The target was a PTS EIIA type-2 domain-containing protein from unclassified Acidobacteriota, possibly a single domain of it: MKLDQFVRKAHIRFQFDADDKTDFFKKMARDITTIHPDFEEERLLELFYLREETMSTGIGNGIAIPHVMYERCESQEIFVYRLAKPIDFAALDKKPVELVFAMVGAPSPSNIINLQILAKLALMIKHPEFLEKLLAAESADALFEALIHYD

The starting design was a 93-residue helical minibinder: MTKEEQLESLRKYASEYAERNGVSFAVAAIKFLAIIDFLLEMGYTQEEIIEKIEEFAKMDGREIAETLYEKAETRPDGEAKEAAEAFYRIYLN

Predicted starting complex, target first:
């Protein structure tokens, strides 16, 4: 599986400003609906809040992977946010988050595509240079190129 | 259980898995989030999921993959195959 079918350059945000986790989700939901005007901002935000309240998606090493199924989404999409500053995300390693892979997928027939994306991310994260390159990137284009290089 | 207690349990179990299997905490965390998503879709409560994760933390990757494959067999044939492949990729690598 390649992630380049789920992420485009337009899905990359560099120096994304967020004060805290709640502010991040509000701004992210708004950002996604600028890309998909047919998405309902408040519903999308609610879905992310509900998923995050079930269990934190801050997986450690400065990474969070919030992911939802959304009824208006027709295909899986990944949005990548490099934050302007680290924020408290209640991450599992108790460290702040700097890099967010937000995923929105179609609800039917199942979330098997989400499992395949999580498997791919796990393989990419095993490369210590992957995270170093993403955090060292100085532009959205550099972020995208680094992501595709390890894809 | 409170949300804080559930989070602390997941931290504990992900740490145990990471140490046992020689992987980073982030890799272990992704694996457990995949399990959580799968079990939520199958209708398990959060409390039931935490109990399952405690058991999985004591297993190696192959044991987890086989257990999740058996649960996936209750799904339509095409989904069972795809779910099994996804679980084996997550837990055998």
């Amino acid at each position: 599986m390649k992630l380049d079918q789920f992420v485009r350059k337009a899905h990359i945000r560099f120096q994304f400003d967020a004060d805290d986790k709640t502010d991040f989700f509000k701004k992210m939901a708004r950002d996604i609906t600028t890309i998909h005007p047919d998405f309902e901002e408040e519903r999308l935000l609610e879905l992310f809040y509900l998923r995050e309240e079930t269990m934190s998606t801050g997986i450690g090493n400065g990474i969070a992977i919030p992911h939802v199924m959304y009824e208006r989404c027709e295909s899986q999409e990944i949005f990548v946010y490099r934050l302007a500053k680290p924020i408290d995300f209640a991450a599992l390693d108790k460290k702040p988050v700097e890099l967010v892979f937000a995923m929105v997928g179609a609800p039917s027939p199942s979330n098997i595509i989400n499992l395949q994306i999580l498997a791919k991310l796990a393989l990419m994260i095993k490369h210590p240079e992957f995270l170093e390159k993403l955090l060292a990137a100085e532009s959205a284009d550099a972020l995208f190129e680094a992501l595709i290089h390890y894809d | 259980m409170t949300k804080e207690e559930q989070l602390e349990s997941l931290r504990k179990y992900a740490s145990e898995y990471a140490e046992r299997n020689g992987v980073s905490f982030a890799v272990a965390a992704i694996k457990f989030l995949a399990i959580i998503d799968f079990l939520l879709e199958m209708g398990y409560t959060q409390e039931e999921i935490i109990e399952k994760i405690e058991e999985f933390a004591k297993m190696d990757g192959r044991e987890i993959a086989e257990t999740l494959y058996e649960k996936a067999e209750t799904r339509p044939d095409g989904e069972a195959k795809e779910a099994a492949e996804a679980f084996y990729r997550i837990y055998l690598n």

The binder's second helix lay across a hydrophobic patch formed by target Met55, Ile59, Ile65, Leu118 and Ala122, with Arg51 and His67 alongside. Its first helix reached the target loop bearing Leu92 and Lys94, its third met target Thr54, and its fifth followed the target helix from Ile112 onward. All structures and binding effects described here were computed, not measured.

## Step 1: F25K, I30M, E79Y

Binder Phe25 rested on target Leu92 and Asp93, Ile30 in the hydrophobic patch, and Glu79 against target Ile112. With F25K, I30M and E79Y, predicted binding held, and the starting sequence remained the working design.

Lys25 gave up the loop contacts, while Met30 added target Ile65 and Tyr79 took over a hydrogen bond to target Asn111 from binder Glu41. Gains and losses may have cancelled.

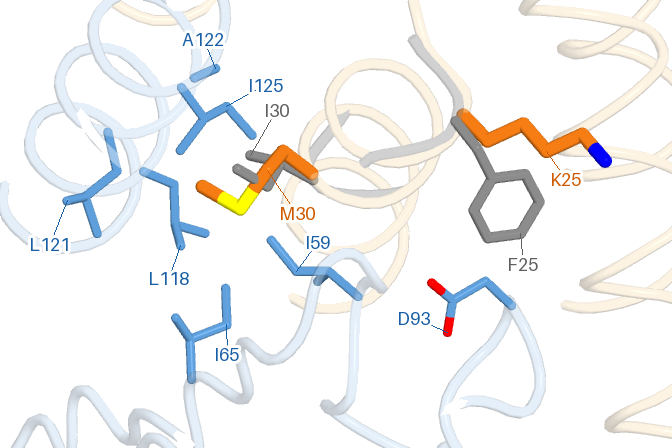
I30M and F25K near target Ile59, Ile65, Asp93 and Leu118, with old side chains gray, new ones orange and target residues blue. Dashes in these pictures mark polar contacts in a single prediction; the text counts only contacts that most of the models share.

## Step 2: Q6R

Gln6, in the binder's first helix, only grazed target Thr54 and Met55. With Q6R applied, modelled binding was enhanced, and the mutation was kept.

Arg6 hydrogen-bonded to the backbone of target Glu53. Its longer reach probably helped, as may a positive charge beside an acidic residue.

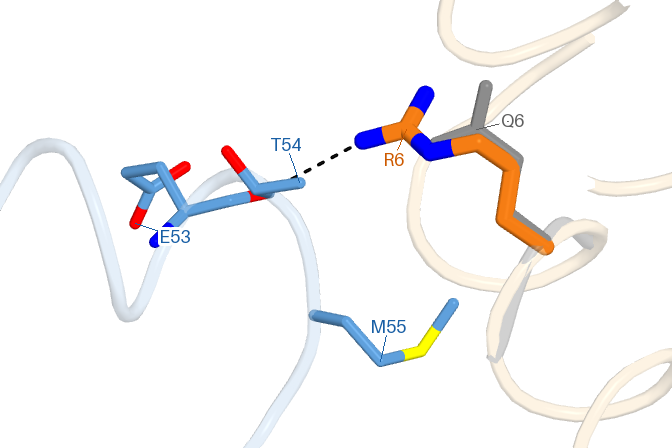
Q6R beside target Glu53, Thr54 and Met55.

## Step 3: R11F, A29V, A34W

Binder Arg11 hydrogen-bonded to the backbone of target Ala91 and Leu92. On the second helix, Ala29 sat against target Ile59, and Ala34 brushed target Leu115 and Leu118. In this binder, R11F, A29V and A34W sharply reduced predicted binding and were dropped.

The complex could not be modelled reliably, leaving no new contacts to inspect. Enlarging two alanines facing the target may have crowded the interface, and phenylalanine could not have supplied arginine's hydrogen bonds.

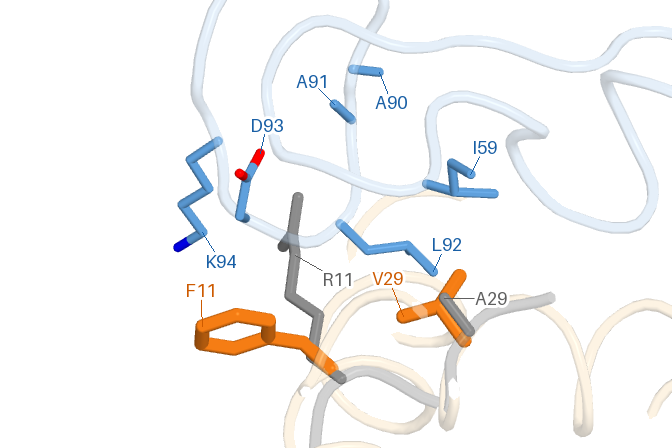
R11F and A29V with target Ile59 and the loop from Ala90 to Lys94.

## Step 4: K3N, L33Y, D37T

Binder Lys3 paired with target Glu53, and Leu33 nestled among target Met55, Thr57 and Ile65. A turn later, Asp37 made a salt bridge to target Arg51 and a hydrogen bond to His67. The expected effect of K3N, L33Y and D37T was much weaker binding, so none was kept.

Asn3 bonded to the backbone of target Glu53, which binder Arg6 released. Tyr33 reached the backbone of target Ser56, and Thr37 traded its polar partners for target Leu115. A bulky ring at the centre, the combined polar losses, or both could have been responsible.

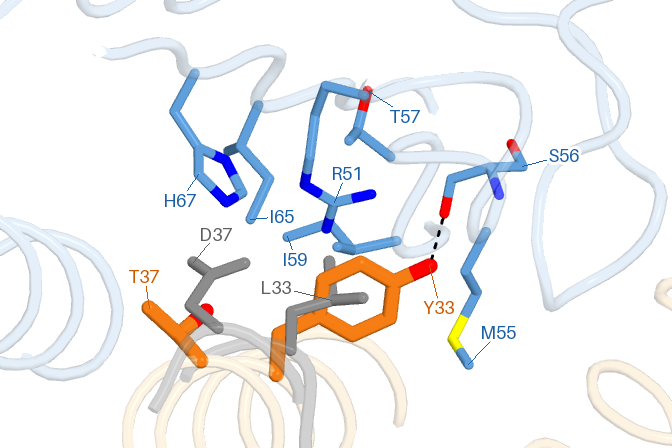
L33Y and D37T among target Arg51, Met55, Ser56 and His67.

## Step 5: L10Y, D77E, F87W

Binder Leu10 touched target Met55 and Leu92, Phe87 lay on target Leu115, and Asp77, in a binder loop, had no lasting partner. Next to the working design, the L10Y, D77E and F87W variant was predicted to bind better, and it was carried forward.

Tyr10 stayed on target Met55 and Trp87 on target Leu115, while Glu77 remained free. The second helix gained contacts with target Thr54, Met55 and His67. The larger aromatics may have seated the binder more snugly, though no mutation was tested alone.

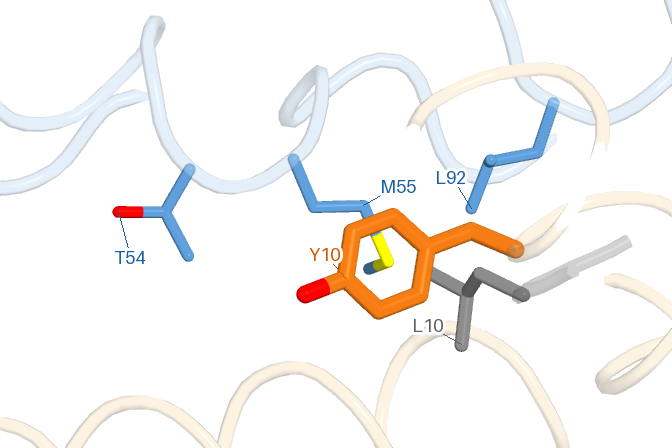
L10Y near target Thr54, Met55 and Leu92.

## Step 6: L7V, E79K

Binder Leu7 leaned on target Ala90, and Glu79, in the fifth helix, now skimmed target Pro109 and Ser110. Computed binding with L7V and E79K worsened, and both were discarded.

The shorter Val7 lost touch with the target. Lys79 hydrogen-bonded to target Ser108, but the binder's C-terminal end lost contacts with target Leu118 and Leu123. The lost packing perhaps outweighed an exposed hydrogen bond.

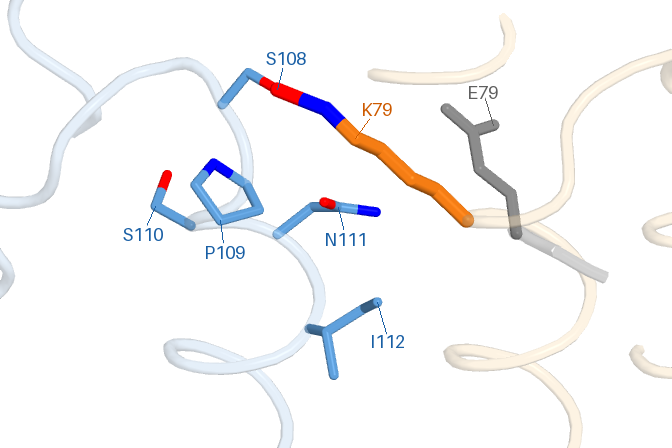
E79K beside the target stretch from Ser108 to Ile112.

## Step 7: R11H, Q46N

Binder Arg11 gripped the target loop's backbone but placed its positive charge near target Lys94. Gln46, in the third helix, hydrogen-bonded to target Thr54. With R11H and Q46N applied, predicted binding was enhanced, and both entered the working design.

His11 retained the backbone bond to target Leu92 and the packing against Lys94, and Asn46 still bonded to target Thr54. A mostly neutral histidine plausibly eased repulsion while still hydrogen-bonding, although Q46N may also have contributed.

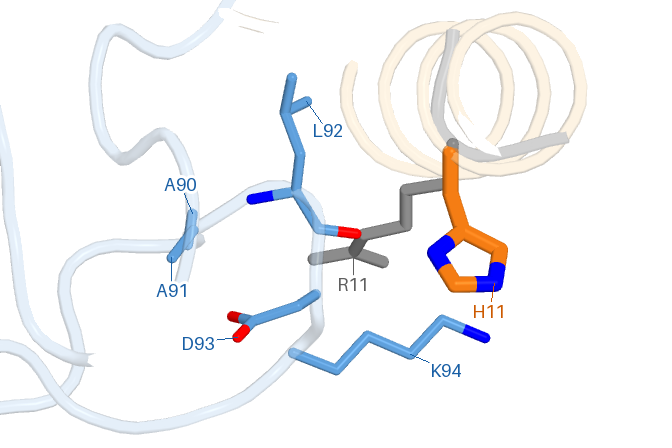
R11H against the target loop containing Leu92 and Lys94.

## Step 8: E8F, I36F, N93Y

Binder Glu8 formed a salt bridge with target Lys94, Ile36 covered target Thr54 and Met55, and the terminal Asn93 met target Leu123 and Lys126. Here E8F, I36F and N93Y greatly reduced modelled binding and were rejected.

Phe8 found no stable partner, whereas Phe36 and Tyr93 kept the old ones. The missing salt bridge was one plausible cause. Crowding by Phe36 was another, since neighbouring binder Phe32 came off target Met55.

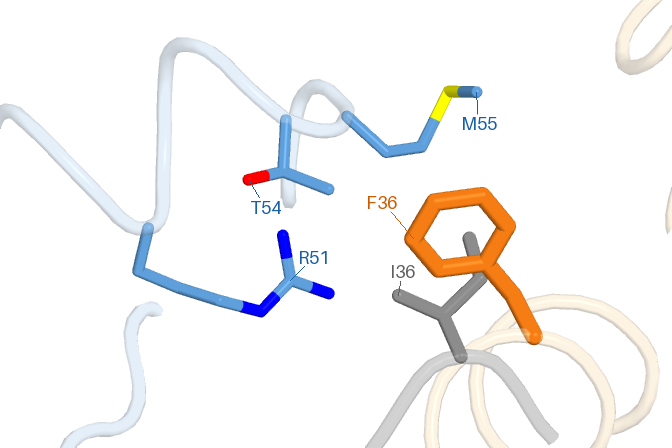
I36F next to target Arg51, Thr54 and Met55.

## Step 9: A14I, L33T

Binder Ala14 had no consistent contact, while Leu33 now touched target Met55, Thr57, Ile59 and His67. The expected effect of A14I and L33T was neither stronger nor weaker binding, and the working design stood.

Ile14 reached target Leu92, and Thr33 settled against target Ile65 and Leu118. A smaller residue thus seemed acceptable at position 33, unless Ile14 masked a cost.

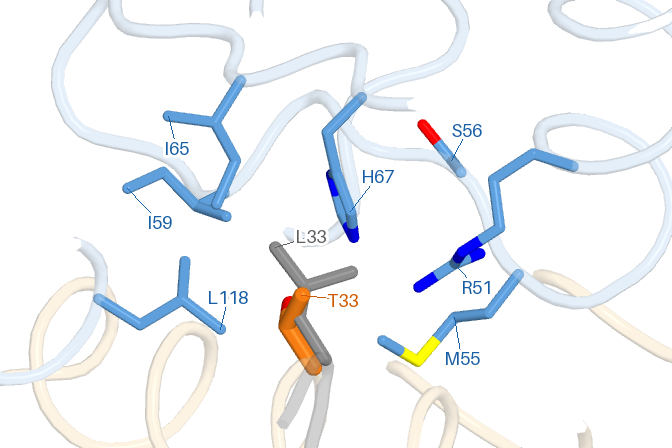
L33T among target Met55, Ile65, His67 and Leu118.

## Step 10: E8D, A83T

Binder Glu8 paired with target Lys94, and Ala83, in the fifth helix, just reached target Ile112. The E8D and A83T variant was predicted to bind about as well as the working design and was not adopted.

Asp8 preserved the salt bridge, suggesting that charge mattered more than length. Thr83 made only glancing contact with target Ile112 and Leu115.

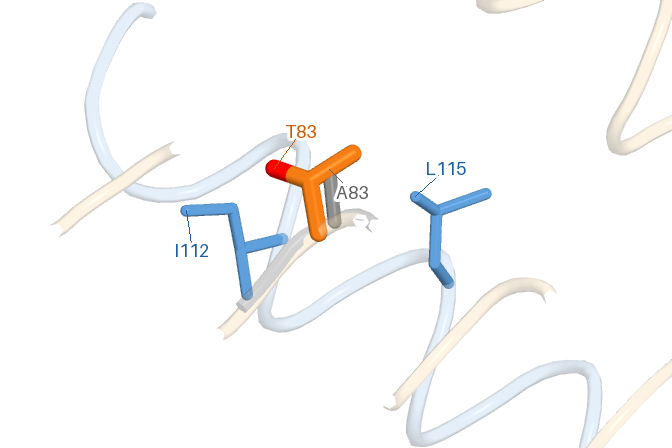
A83T near target Ile112 and Leu115.

## Step 11: L7N, K31H, W87L

Binder Leu7 lay against target Ala90 and Leu92, Trp87 rested on target Leu115, and Lys31 had no regular partner. Predicted binding with L7N, K31H and W87L held, leaving the working design unchanged.

Asn7 hydrogen-bonded to the backbone of target Ser56, while neither His31 nor Leu87 engaged the target steadily. Binder Lys3 and Arg6 gained salt bridges to target Glu53, so polar contacts may have offset the lost packing.

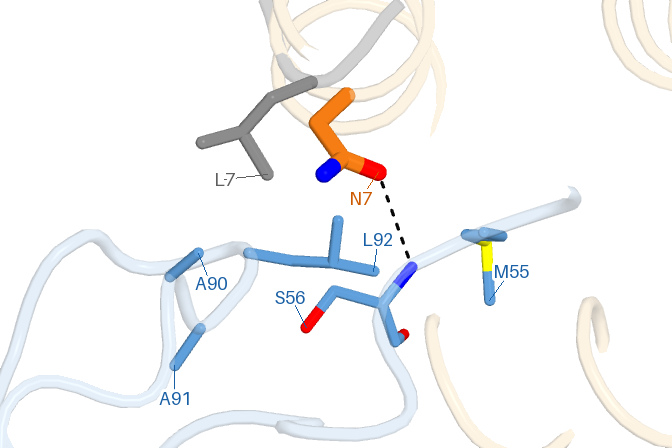
L7N with target Ser56, Ala90 and Leu92.

## Step 12: I49E

Ile49, in the binder's third helix, pressed against target Thr54. With I49E applied, computed binding was severely reduced, and isoleucine stayed.

Glu49 scarcely reached that threonine, and binder Val27 and Ile30 both lost target Ile125. A carboxylate is costly to remove from water, and placing one here probably disturbed how the helices sat.

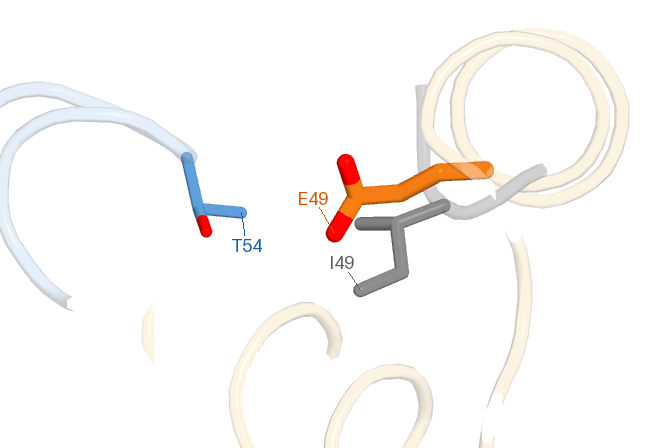
I49E beside target Thr54.

## Step 13: I30Y, L33H

Binder Ile30 touched target Ile59, Ile65, Leu118, Ala122 and Ile125, with Leu33 covering the adjacent surface around target Met55. In this binder, I30Y and L33H reduced predicted binding and were set aside.

Tyr30 exchanged target Leu118 for Leu121, and His33 hydrogen-bonded to target Arg51 and the Ser56 backbone. Despite those bonds, rigid polar rings seemed to suit this greasy surface less well than aliphatic chains.

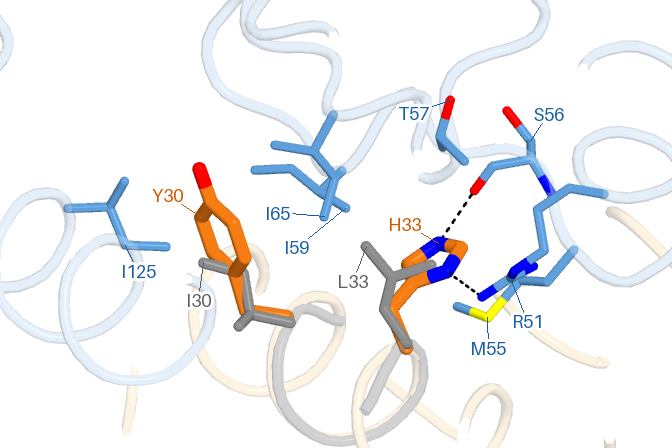
L33H and I30Y among target Arg51, Ser56, Ile59 and Ile125.

## Step 14: R6S, F25I, R75T

Binder Arg6 by now only brushed target Glu53 and Thr54, Phe25 lay on target Leu92 and Asp93, and the loop residue Arg75 made no sustained contact. The expected effect of R6S, F25I and R75T was far weaker binding, and they were dropped.

Ser6 grazed target Met55, Ile25 kept only target Leu92, and Thr75 stayed uninvolved. These modest changes did not explain so large a fall. Losing Arg6 was a reasonable suspect, since it had helped alone and Phe25 had been replaced without net cost in step 1.

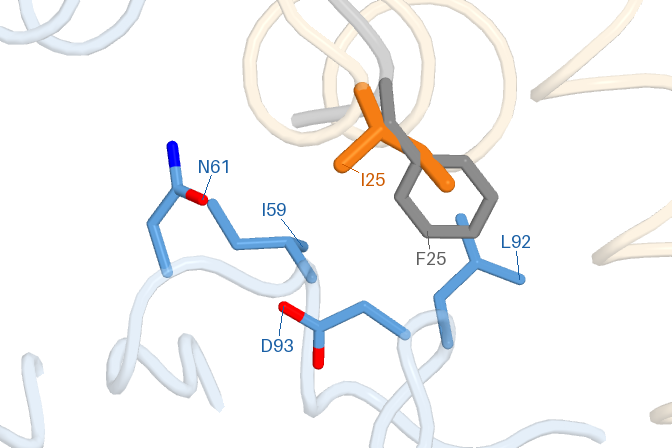
F25I near target Ile59, Asn61, Leu92 and Asp93.

## Step 15: D37H

Binder Asp37 still linked target Arg51 and His67. Next to the working design, the D37H variant was predicted to bind about equally well, and aspartate was retained.

His37 instead lay against target Met69, Asn114 and Leu115 and hydrogen-bonded to the Asn111 backbone. The salt bridge was apparently replaceable when other contacts compensated.

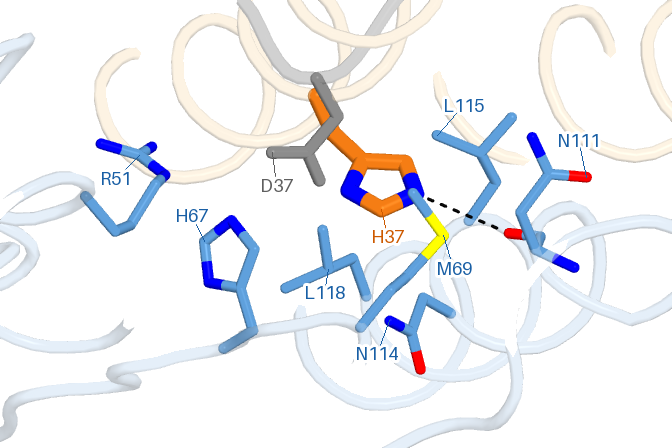
D37H among target Arg51, His67, Met69, Asn111 and Leu115.

## The final design

The best design carried Q6R, L10Y, R11H, Q46N, D77E and F87W. Its interface was modelled with confidence, and it was predicted to bind far better than the start.

Its sequence was: MTKEERLESYHKYASEYAERNGVSFAVAAIKFLAIIDFLLEMGYTNEEIIEKIEEFAKMDGREIAETLYEKAETRPEGEAKEAAEAWYRIYLN

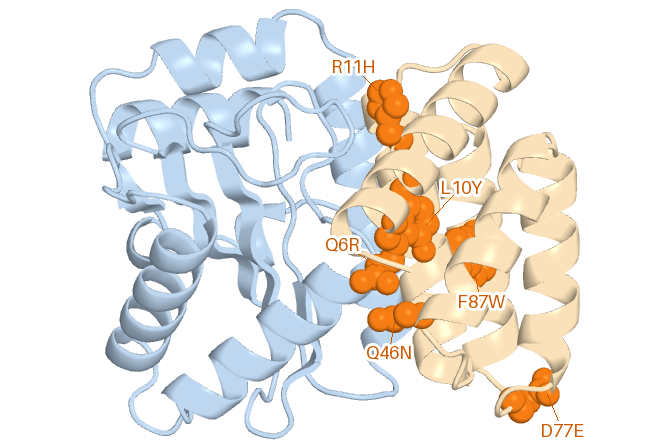
The final complex, with the target pale blue, the binder pale orange and side chains that differ from the start as orange spheres.

At the centre, the predictions favored aliphatic residues at binder positions 30, 33 and 36 over the target's hydrophobic patch, with a nonpolar Ile49 against target Thr54. Around that core they favored arginine at 6 near target Glu53, an acid at 8 facing target Lys94, and a neutral hydrogen-bond donor at 11 for the target Leu92 backbone. Tyr10, Asn46 and Trp87 accompanied predicted gains, though none was isolated, and position 37 accepted aspartate or histidine.

They most clearly disfavored a negative charge at 49. Less certainly, because the mutations came in groups, they argued against rings at 30, 33 or 36, extra bulk at 29 and 34, and removing the charges at 6 and 8. New hydrogen bonds did not rescue variants that put bulky side chains in the core.